Designing a minibinder for SdhE

The target was the FAD assembly factor SdhE from Gammaproteobacteria.

Target sequence: MSENIELKKMQWHSRRGMLELDLLLVPFASEKLARLDAANVERYRKLLEQEDQDLFRWFIEKEVVPDPDLRGMVAMILGKELPADQSSE

Starting binder: QLERIVARYNRVFEAHYARYQELVRERDVERIRELKRDFHRDMTIILDDMFDLAEEVLSSGSSPSSLDSVLSELDRMLKRSDDFLDQMERQLLQ

Here is the predicted structure of the unmutated complex.
């Protein structure tokens, strides 16, 4: 089969054109996205559908993320807290 | 359809790159930041058209050579766009 179009599409949409967001999302998409399980890929896809102003408030201004799935994904990307059975590097 | 998207991509890319070169000479960091957002916005429209074309060709059972041509151009556009965005990012972090 040819290349994974969906992965490439998600990687492009991880770029937001804003320096602050790109510094967080682009490395995550490059290094982690292909290794996520299907449920977390779906959560990340949902995160990418959000408006840039919401992403900025959550990632940069550290406002509370209302949706629990998005909240977990934001935390994973920031490298702060992981589910109880995860280890960090 | 591929040829039209490629032509549009090339025109838009070259216009943004020429503007970037001017802004670097002027050391206008704030306008480079704005250009990066503008480039991403403009290219997302074009690249989404390419992603849609690639998905259509894949799902339609088109010939392997047609799919390969679309995917090759998509990869080339993504690489070129990513490299330019990374270049602008490095300029902003200086």
């Amino acid at each position: 089969m040819s290349e994974n179009i969906e992965l490439k599409k998600m990687q492009w949409h991880s770029r937001r054109g804003m320096l602050e967001l790109d510094l967080l999302l682009v490395p995550f998409a490059s290094e982690k996205l292909a290794r996520l399980d299907a449920a977390n890929v779906e959560r990340y896809r949902k995160l990418l559908e959000q408006e840039d102003q919401d992403l900025f408030r959550w990632f940069i201004e550290k406002e509370v993320v209302p949706d629990p799935d998005l909240r977990g994904m934001v935390a994973m990307i920031l490298g702060k807290e992981l589910p109880a059975d995860q280890s960090s590097e | 359809q591929l040829e039209r998207i490629v032509a549009r991509y090339n025109r838009v890319f070259e216009a943004h790159y020429a503007r970037y070169q001017e802004l670097v000479r002027e050391r206008d960091v704030e306008r480079i930041r704005e250009l990066k957002r503008d480039f991403h916005r403009d290219m997302t429209i074009i690249l989404d058209d390419m992603f849609d074309l690639a998905e259509e060709v894949l799902s339609s059972g088109s010939s392997p050579s047609s799919l390969d041509s679309v995917l090759s151009e998509l990869d080339r556009m993504l690489k070129r766009s990513d490299d330019f965005l990374d270049q602008m990012e490095r300029q902003l972090l200086q």

All structures and outcomes here were predicted by modelling, and none was tested experimentally.

The first mutant changed phenylalanine 51 to tyrosine and leucine 58 to phenylalanine in the binder's second helix. Phe51 had rested against target Lys8, Lys9 and Trp12, and Leu58 against Met1. The model indicated severely impaired binding, so the starting design remained the current lead. Tyr51 left Trp12, reached Ile5 and hydrogen-bonded to the Lys8 backbone, while Phe58 added Ser2. Accommodating the hydroxyl or the extra ring may have shifted the helix, since distant contacts with target Glu20 and Met18 disappeared.

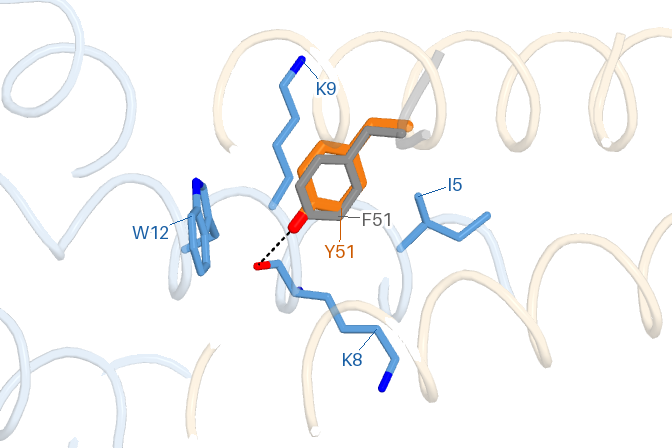
Phenylalanine 51 to tyrosine beside Ile5, Lys8, Lys9 and Trp12, with the old side chain gray, the new one orange and target residues blue. The close-ups each come from a single predicted structure, whose polar contacts are dashed; the discussion ignores those that don't recur across predictions.

Next came leucine 47 to tryptophan and glutamate 55 to glycine, in the same helix. Leu47 had touched target Trp12, and Glu55 had formed a salt bridge with Lys9 near the like-charged Glu6. Carrying these substitutions, the binder was probably far weaker than the current lead. Trp47 still met Trp12, but Gly55 only grazed Met1. Crowding at Trp12 or glycine's tendency to loosen helices could have been responsible.

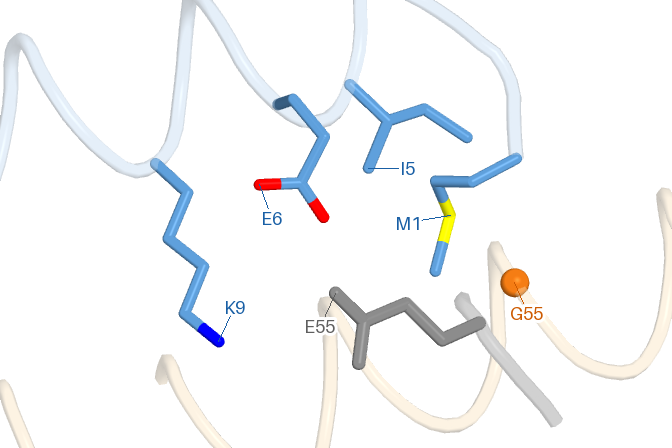
Glutamate 55 to glycine, with target Met1, Ile5, Glu6 and Lys9.

Histidine 40 to glutamine, in the second helix, accompanied leucine 78 to tryptophan and glutamate 89 to leucine, in the third. His40 had touched target Trp12 and the Arg15–Gly17 loop, hydrogen-bonding to its backbone. Leu78 had met Lys8 and Trp12, and Glu89 had met Leu23. Modelling suggested a less potent binder than the current lead. Gln40 still bonded to the loop but lost Trp12, Trp78 bonded to the Lys8 backbone, and Leu89 merely brushed Leu19. Lost contacts elsewhere, with Glu20 and Met18, perhaps outweighed the new bonds.

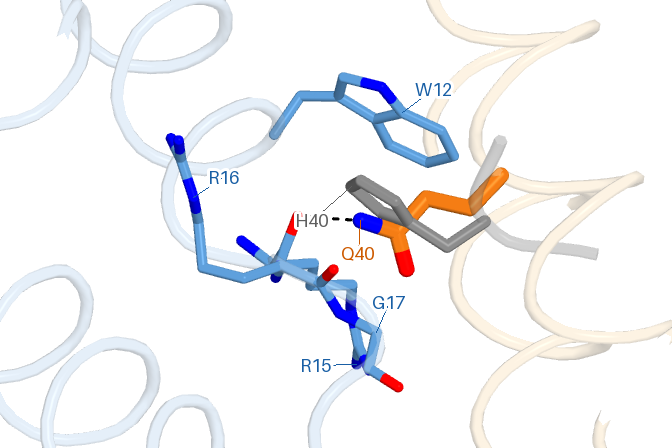
Histidine 40 to glutamine, with target Trp12, Arg15, Arg16 and Gly17.

Histidine 40 to tyrosine was then combined with leucine 71 to valine and leucine 92 to arginine, both in the third helix. His40 had held the target loop, Leu71 had touched Ile5, and Leu92 had skimmed Leu19. If tested, this mutant was expected to fall far behind the current lead. Tyr40 lost Arg16 and Gly17, Val71 hardly reached the target, and Arg92 made no lasting contact. Salt bridges to target Glu20 and Asp22 also vanished, suggesting that the larger ring might have pushed the loop away.

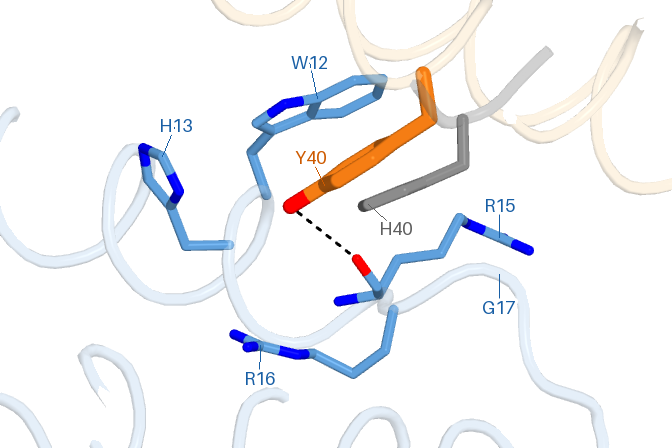
Histidine 40 to tyrosine, with target Trp12, His13 and Arg15–Gly17.

Another mutant paired lysine 36 to phenylalanine with histidine 40 to arginine, a helical turn apart. Lys36 had formed a salt bridge with target Asp22, beside the loop held by His40. The model indicated improved binding, and this became the current lead. Phe36 lay against Gly17 and Asp22, while Arg40 bonded to the Arg16 backbone and formed a salt bridge with target Asp52. A flat ring plausibly suited the exposed backbone at glycine, although neither substitution was tried alone.

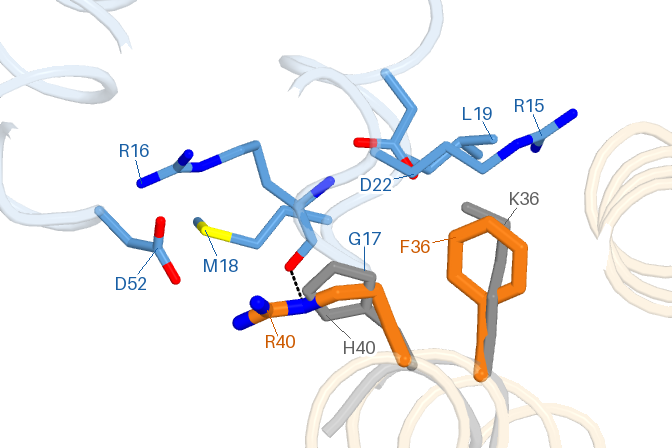
Histidine 40 to arginine and lysine 36 to phenylalanine, with target Arg15–Leu19, Asp22 and Asp52.

On that background came arginine 40 to asparagine, plus serine 81 to alanine and leucine 85 to serine in the third helix. Arg40 had linked the target loop and Asp52, Ser81 had touched Trp12, and Leu85 had touched Trp12 and Arg15. With these substitutions, the binder was probably stronger, and all three were carried forward in the new current lead. Asn40 gave up the salt bridge but bonded to the Arg15 backbone. Ala81 kept Trp12, Ser85 kept only Arg15, and binder Arg37 regained Met18. Together, the smaller side chains may have let the helices settle closer.

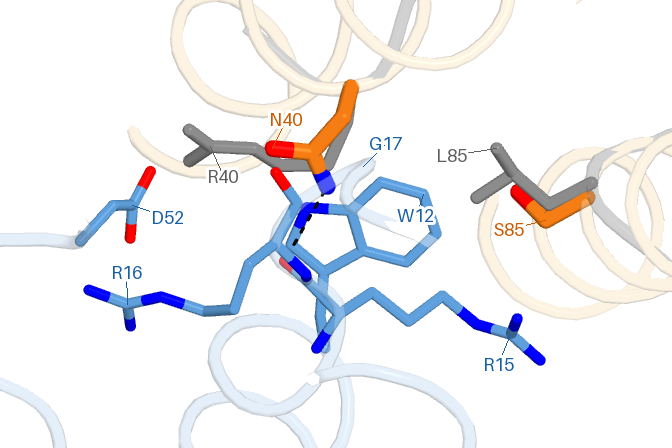
Arginine 40 to asparagine and leucine 85 to serine, with target Trp12, Arg15–Gly17 and Asp52.

Serine 85 to glycine and leucine 93 to tryptophan followed, in the third helix. Ser85 had touched target Arg15, and Leu93 had covered Leu19 and Leu23. The pair was predicted to render the binder less potent than the current lead. Gly85 nearly lost Arg15, Trp93 found no new partners, and binder Phe36 slipped off Met18 and Asp22. Added flexibility or bulk may have unsettled this end of the interface.

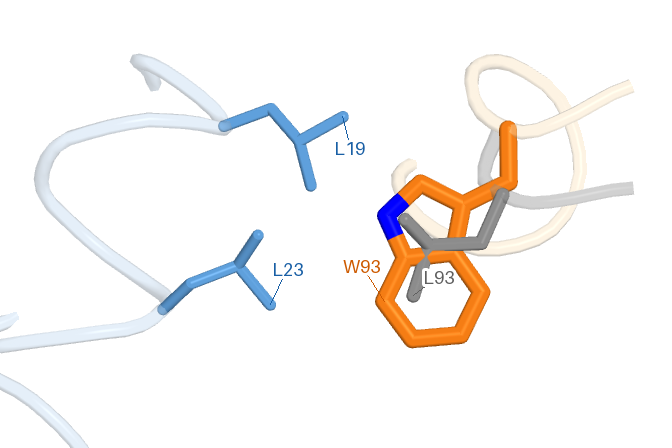
Leucine 93 to tryptophan, with target Leu19 and Leu23.

The next substitutions were arginine 37 to tyrosine and aspartate 52 to proline, in the binder's second helix. Arg37 had leaned on target Met18, and binder Asp52 had grazed Lys9. In a test, the mutant was expected to match the current lead, which stayed. Tyr37 kept Met18 and hydrogen-bonded to Gly17 and target Asp52, while Pro52 had no stable partner. Helix strain from proline might have cancelled any gain.

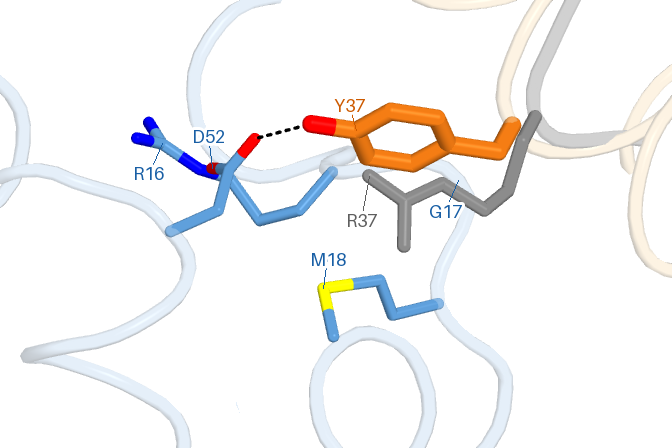
Arginine 37 to tyrosine, with target Arg16, Gly17, Met18 and Asp52.

Threonine 44 to arginine, leucine 47 to valine and alanine 81 to lysine altered three binder residues around target Trp12. Thr44 had hydrogen-bonded to it, and the other two had lain against it. The model indicated severely impaired binding. All three still touched Trp12, but the hydrogen bond was gone, as was the contact from binder Met43. Arg44 sat near target Arg16 and Lys81 near Arg15, making charge repulsion a likely contributor.

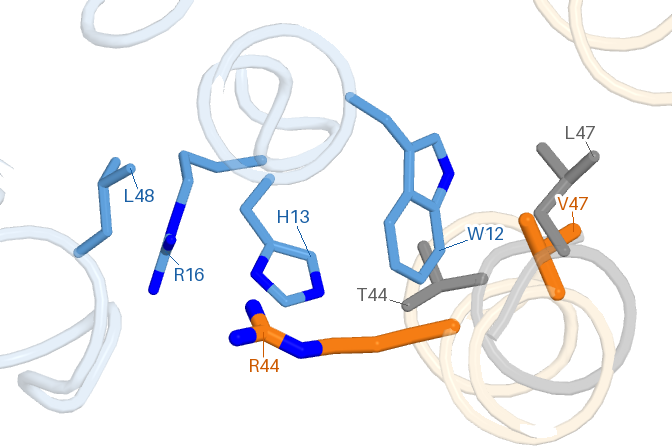
Threonine 44 to arginine and leucine 47 to valine, with target Trp12, His13, Arg16 and Leu48.

Alanine 54 to serine, in the second helix, came with leucine 93 to serine. Ala54 had skimmed target Ile5, and Leu93 had covered Leu19 and Leu23. So changed, the binder was probably no different in strength, and the current lead stayed. Ser54 met Ile5 more fully, while Ser93 only brushed Leu19, suggesting that the terminal hydrophobic contact contributed little.

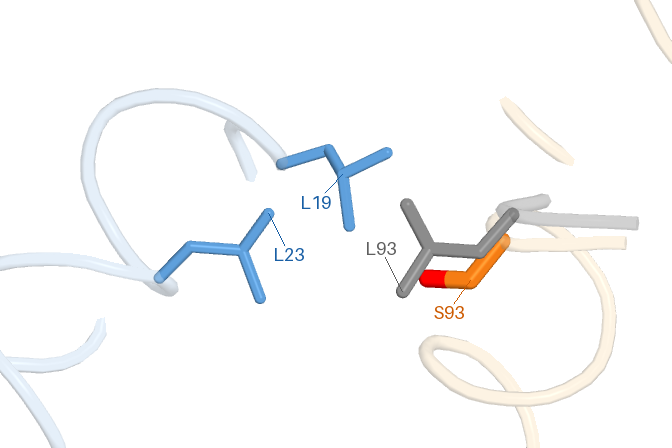
Leucine 93 to serine, with target Leu19 and Leu23.

Phenylalanine 36 to glutamate was paired with leucine 58 to lysine. Phe36 had spanned target Gly17, Met18 and Asp22, and Leu58 had touched Met1 and Ser2. Modelling suggested equal potency, leaving the current lead in place. Glu36 kept Gly17 but approached the like-charged Asp22. Lys58 bonded to the Glu3 backbone and touched Ile5, and binder Arg33 regained its salt bridge with Glu20. These gains may have compensated, or the ring mattered little.

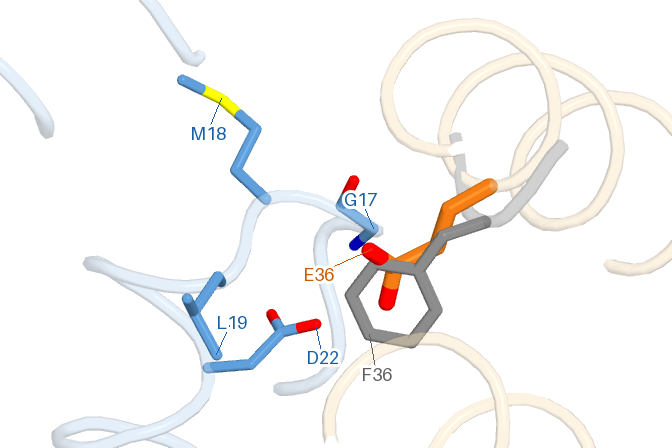
Phenylalanine 36 to glutamate, with target Gly17, Met18, Leu19 and Asp22.

In the third helix, aspartate 82 to serine joined aspartate 86 to glutamate. Both aspartates had formed salt bridges with target Arg15. If tested, the mutant was expected to come out level with the current lead, which was retained. Ser82 hydrogen-bonded to Arg15 and Glu86 kept its salt bridge, so one acid with a polar neighbor apparently sufficed.

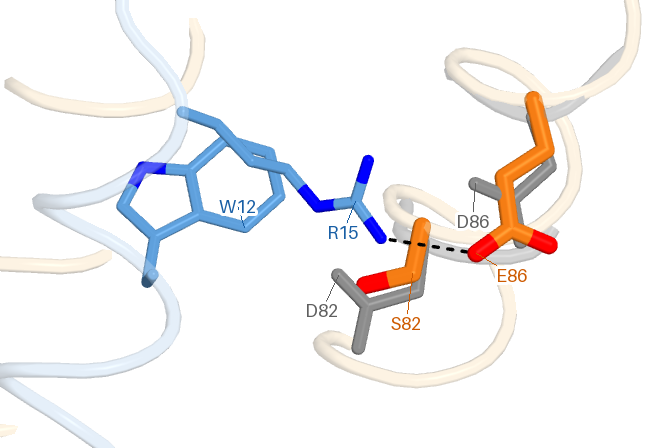
Aspartate 82 to serine and aspartate 86 to glutamate, with target Trp12 and Arg15.

Serine 85 to threonine was also tried with aspartate 86 to glutamate, both original residues having engaged target Arg15. The model indicated unaltered binding, and neither substitution was kept. Thr85 still touched Arg15 and Glu86 still paired with it, presumably because both preserved the original chemistry.

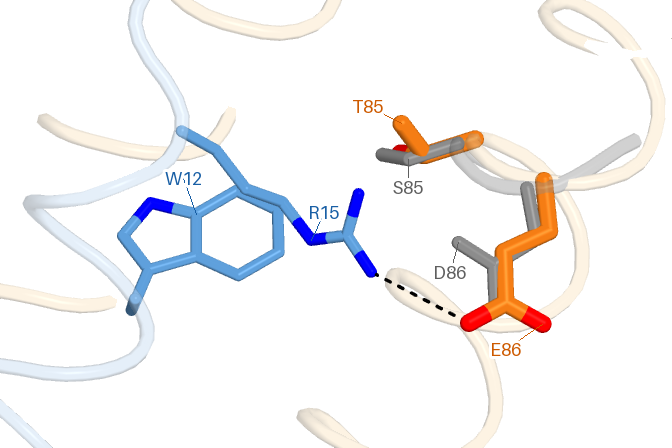
Serine 85 to threonine and aspartate 86 to glutamate, with target Trp12 and Arg15.

Along the second helix came arginine 37 to proline, aspartate 48 to threonine and leucine 58 to arginine. Arg37 had touched target Met18, Asp48 had hydrogen-bonded to His13, and Leu58 had met Met1 and Ser2. Carrying these, the binder was probably weaker than the current lead. Pro37 moved to Gly17, while Thr48 and Arg58 only grazed His13 and Ile5, respectively. The missing hydrogen bond or a proline distortion beside the target loop could have explained the decline.

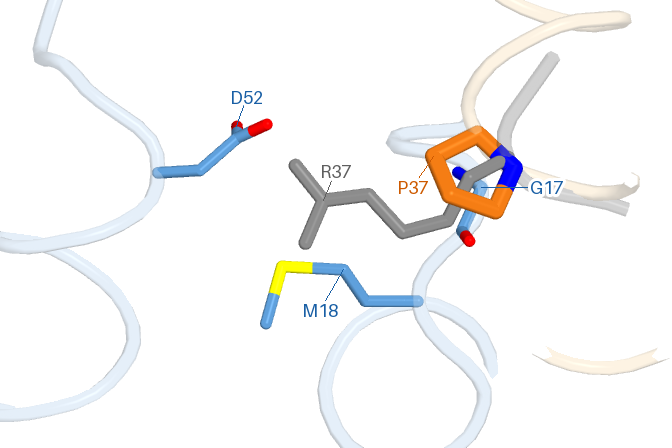
Arginine 37 to proline, with target Gly17, Met18 and Asp52.

Leucine 58 to tyrosine and glutamate 89 to valine changed opposite ends of the interface. Leu58 had touched target Met1 and Ser2, and Glu89 had touched Leu23. The pair was predicted to leave potency unchanged, and the current lead stood. Tyr58 kept Ser2 and Val89 switched to Leu19, seemingly exchanging comparable peripheral contacts.

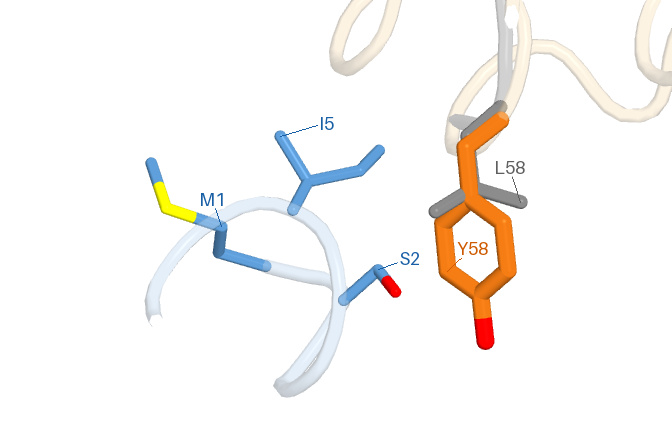
Leucine 58 to tyrosine, with target Met1, Ser2 and Ile5.

Alanine 54 to serine returned alongside alanine 81 to glycine. Ala54 had brushed target Ile5, and Ala81 had lain against Trp12. In a test, this mutant was expected to equal the current lead, which remained. Both new residues made only faint contact with those partners, implying that the methyl group at binder position 81 was dispensable.

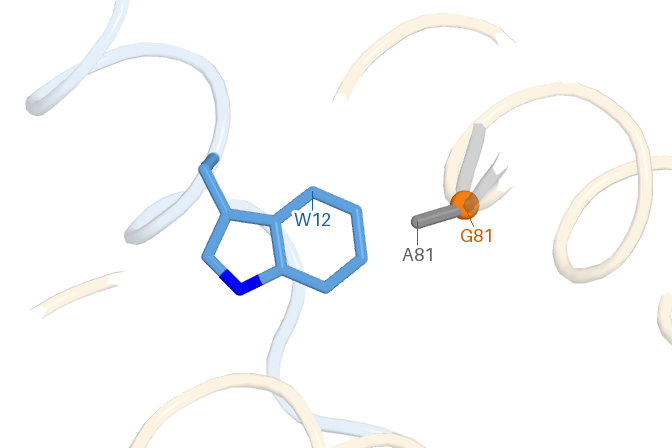
Alanine 81 to glycine, with target Trp12.

Phenylalanine 51 to methionine came with leucine 58 to lysine and aspartate 86 to glutamate. The originals had touched, respectively, target Lys8, Lys9 and Trp12; Met1 and Ser2; and Arg15. The model indicated unaltered binding, so the current lead was kept. Lys58 bonded to the Glu3 backbone, and Glu86 retained Arg15. Met51 traded Trp12 for Ile5, as Tyr51 had, so losing that contact seemed insufficient to explain the earlier decline. Flexible, nonpolar methionine perhaps fitted more easily.

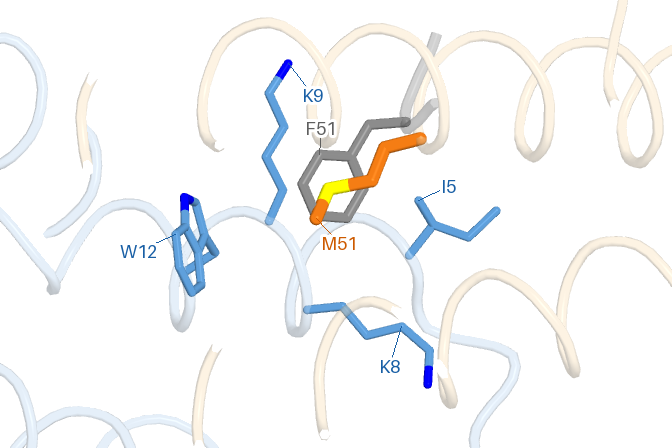
Phenylalanine 51 to methionine, with target Ile5, Lys8, Lys9 and Trp12.

Glutamate 55 to leucine was combined with aspartate 86 to glutamate and glutamate 89 to glutamine. Glu55 had touched target Ile5 near Glu6, Asp86 had paired with Arg15, and Glu89 had touched Leu23. With these substitutions, the binder was probably about as strong as the current lead, which stayed. Leu55 met Ser2 and Ile5, Glu86 kept its salt bridge, and Gln89 added Leu19. The contacts did not explain why removing a repulsive charge brought no predicted gain.

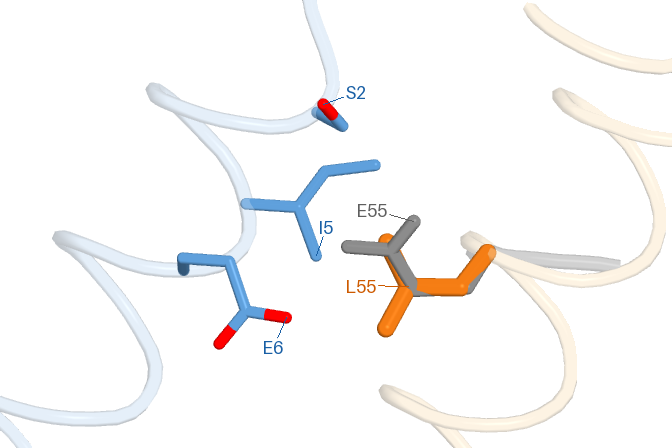
Glutamate 55 to leucine, with target Ser2, Ile5 and Glu6.

The best design, predicted to bind better than the start through a confidently modelled interface, carried lysine 36 to phenylalanine, histidine 40 to asparagine, serine 81 to alanine and leucine 85 to serine.

Final binder: QLERIVARYNRVFEAHYARYQELVRERDVERIRELFRDFNRDMTIILDDMFDLAEEVLSSGSSPSSLDSVLSELDRMLKRADDFSDQMERQLLQ

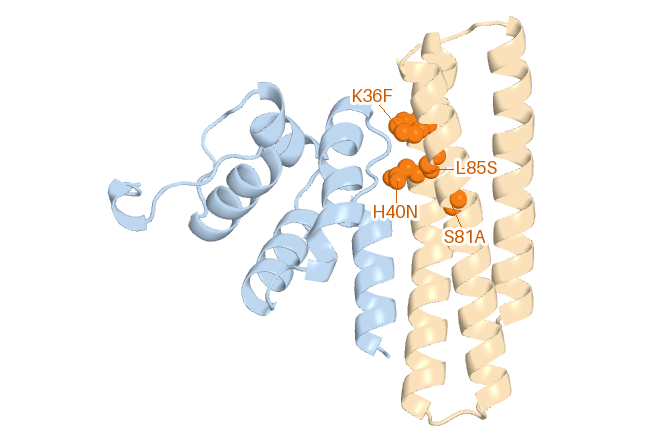
The final complex, with the target pale blue, the binder pale orange and side chains differing from the start as orange spheres.

The predictions favored enclosing target Trp12 with nonpolar binder residues at 43, 47, 51 and 78, a hydrogen-bonding threonine at 44, and a small residue at 81. They favored asparagine at binder position 40 against the Arg15–Gly17 backbone, with phenylalanine nearby at 36, though that ring was replaceable. Target Arg15 was best served by a small polar residue at binder position 85 and at least one acid, at 86, supported by a polar or acidic 82. Binder Asp48 and Asp75 held target His13 and Lys8. Peripheral binder positions 54, 58, 89 and 93 tolerated several replacements.

Because substitutions always came in groups, the warnings remained tentative. The predictions disfavored mutants with positive charge at binder positions 44 and 81, tryptophan at 47 or 78, tyrosine at 40 or 51, glycine at 55 or 85, or proline at 37.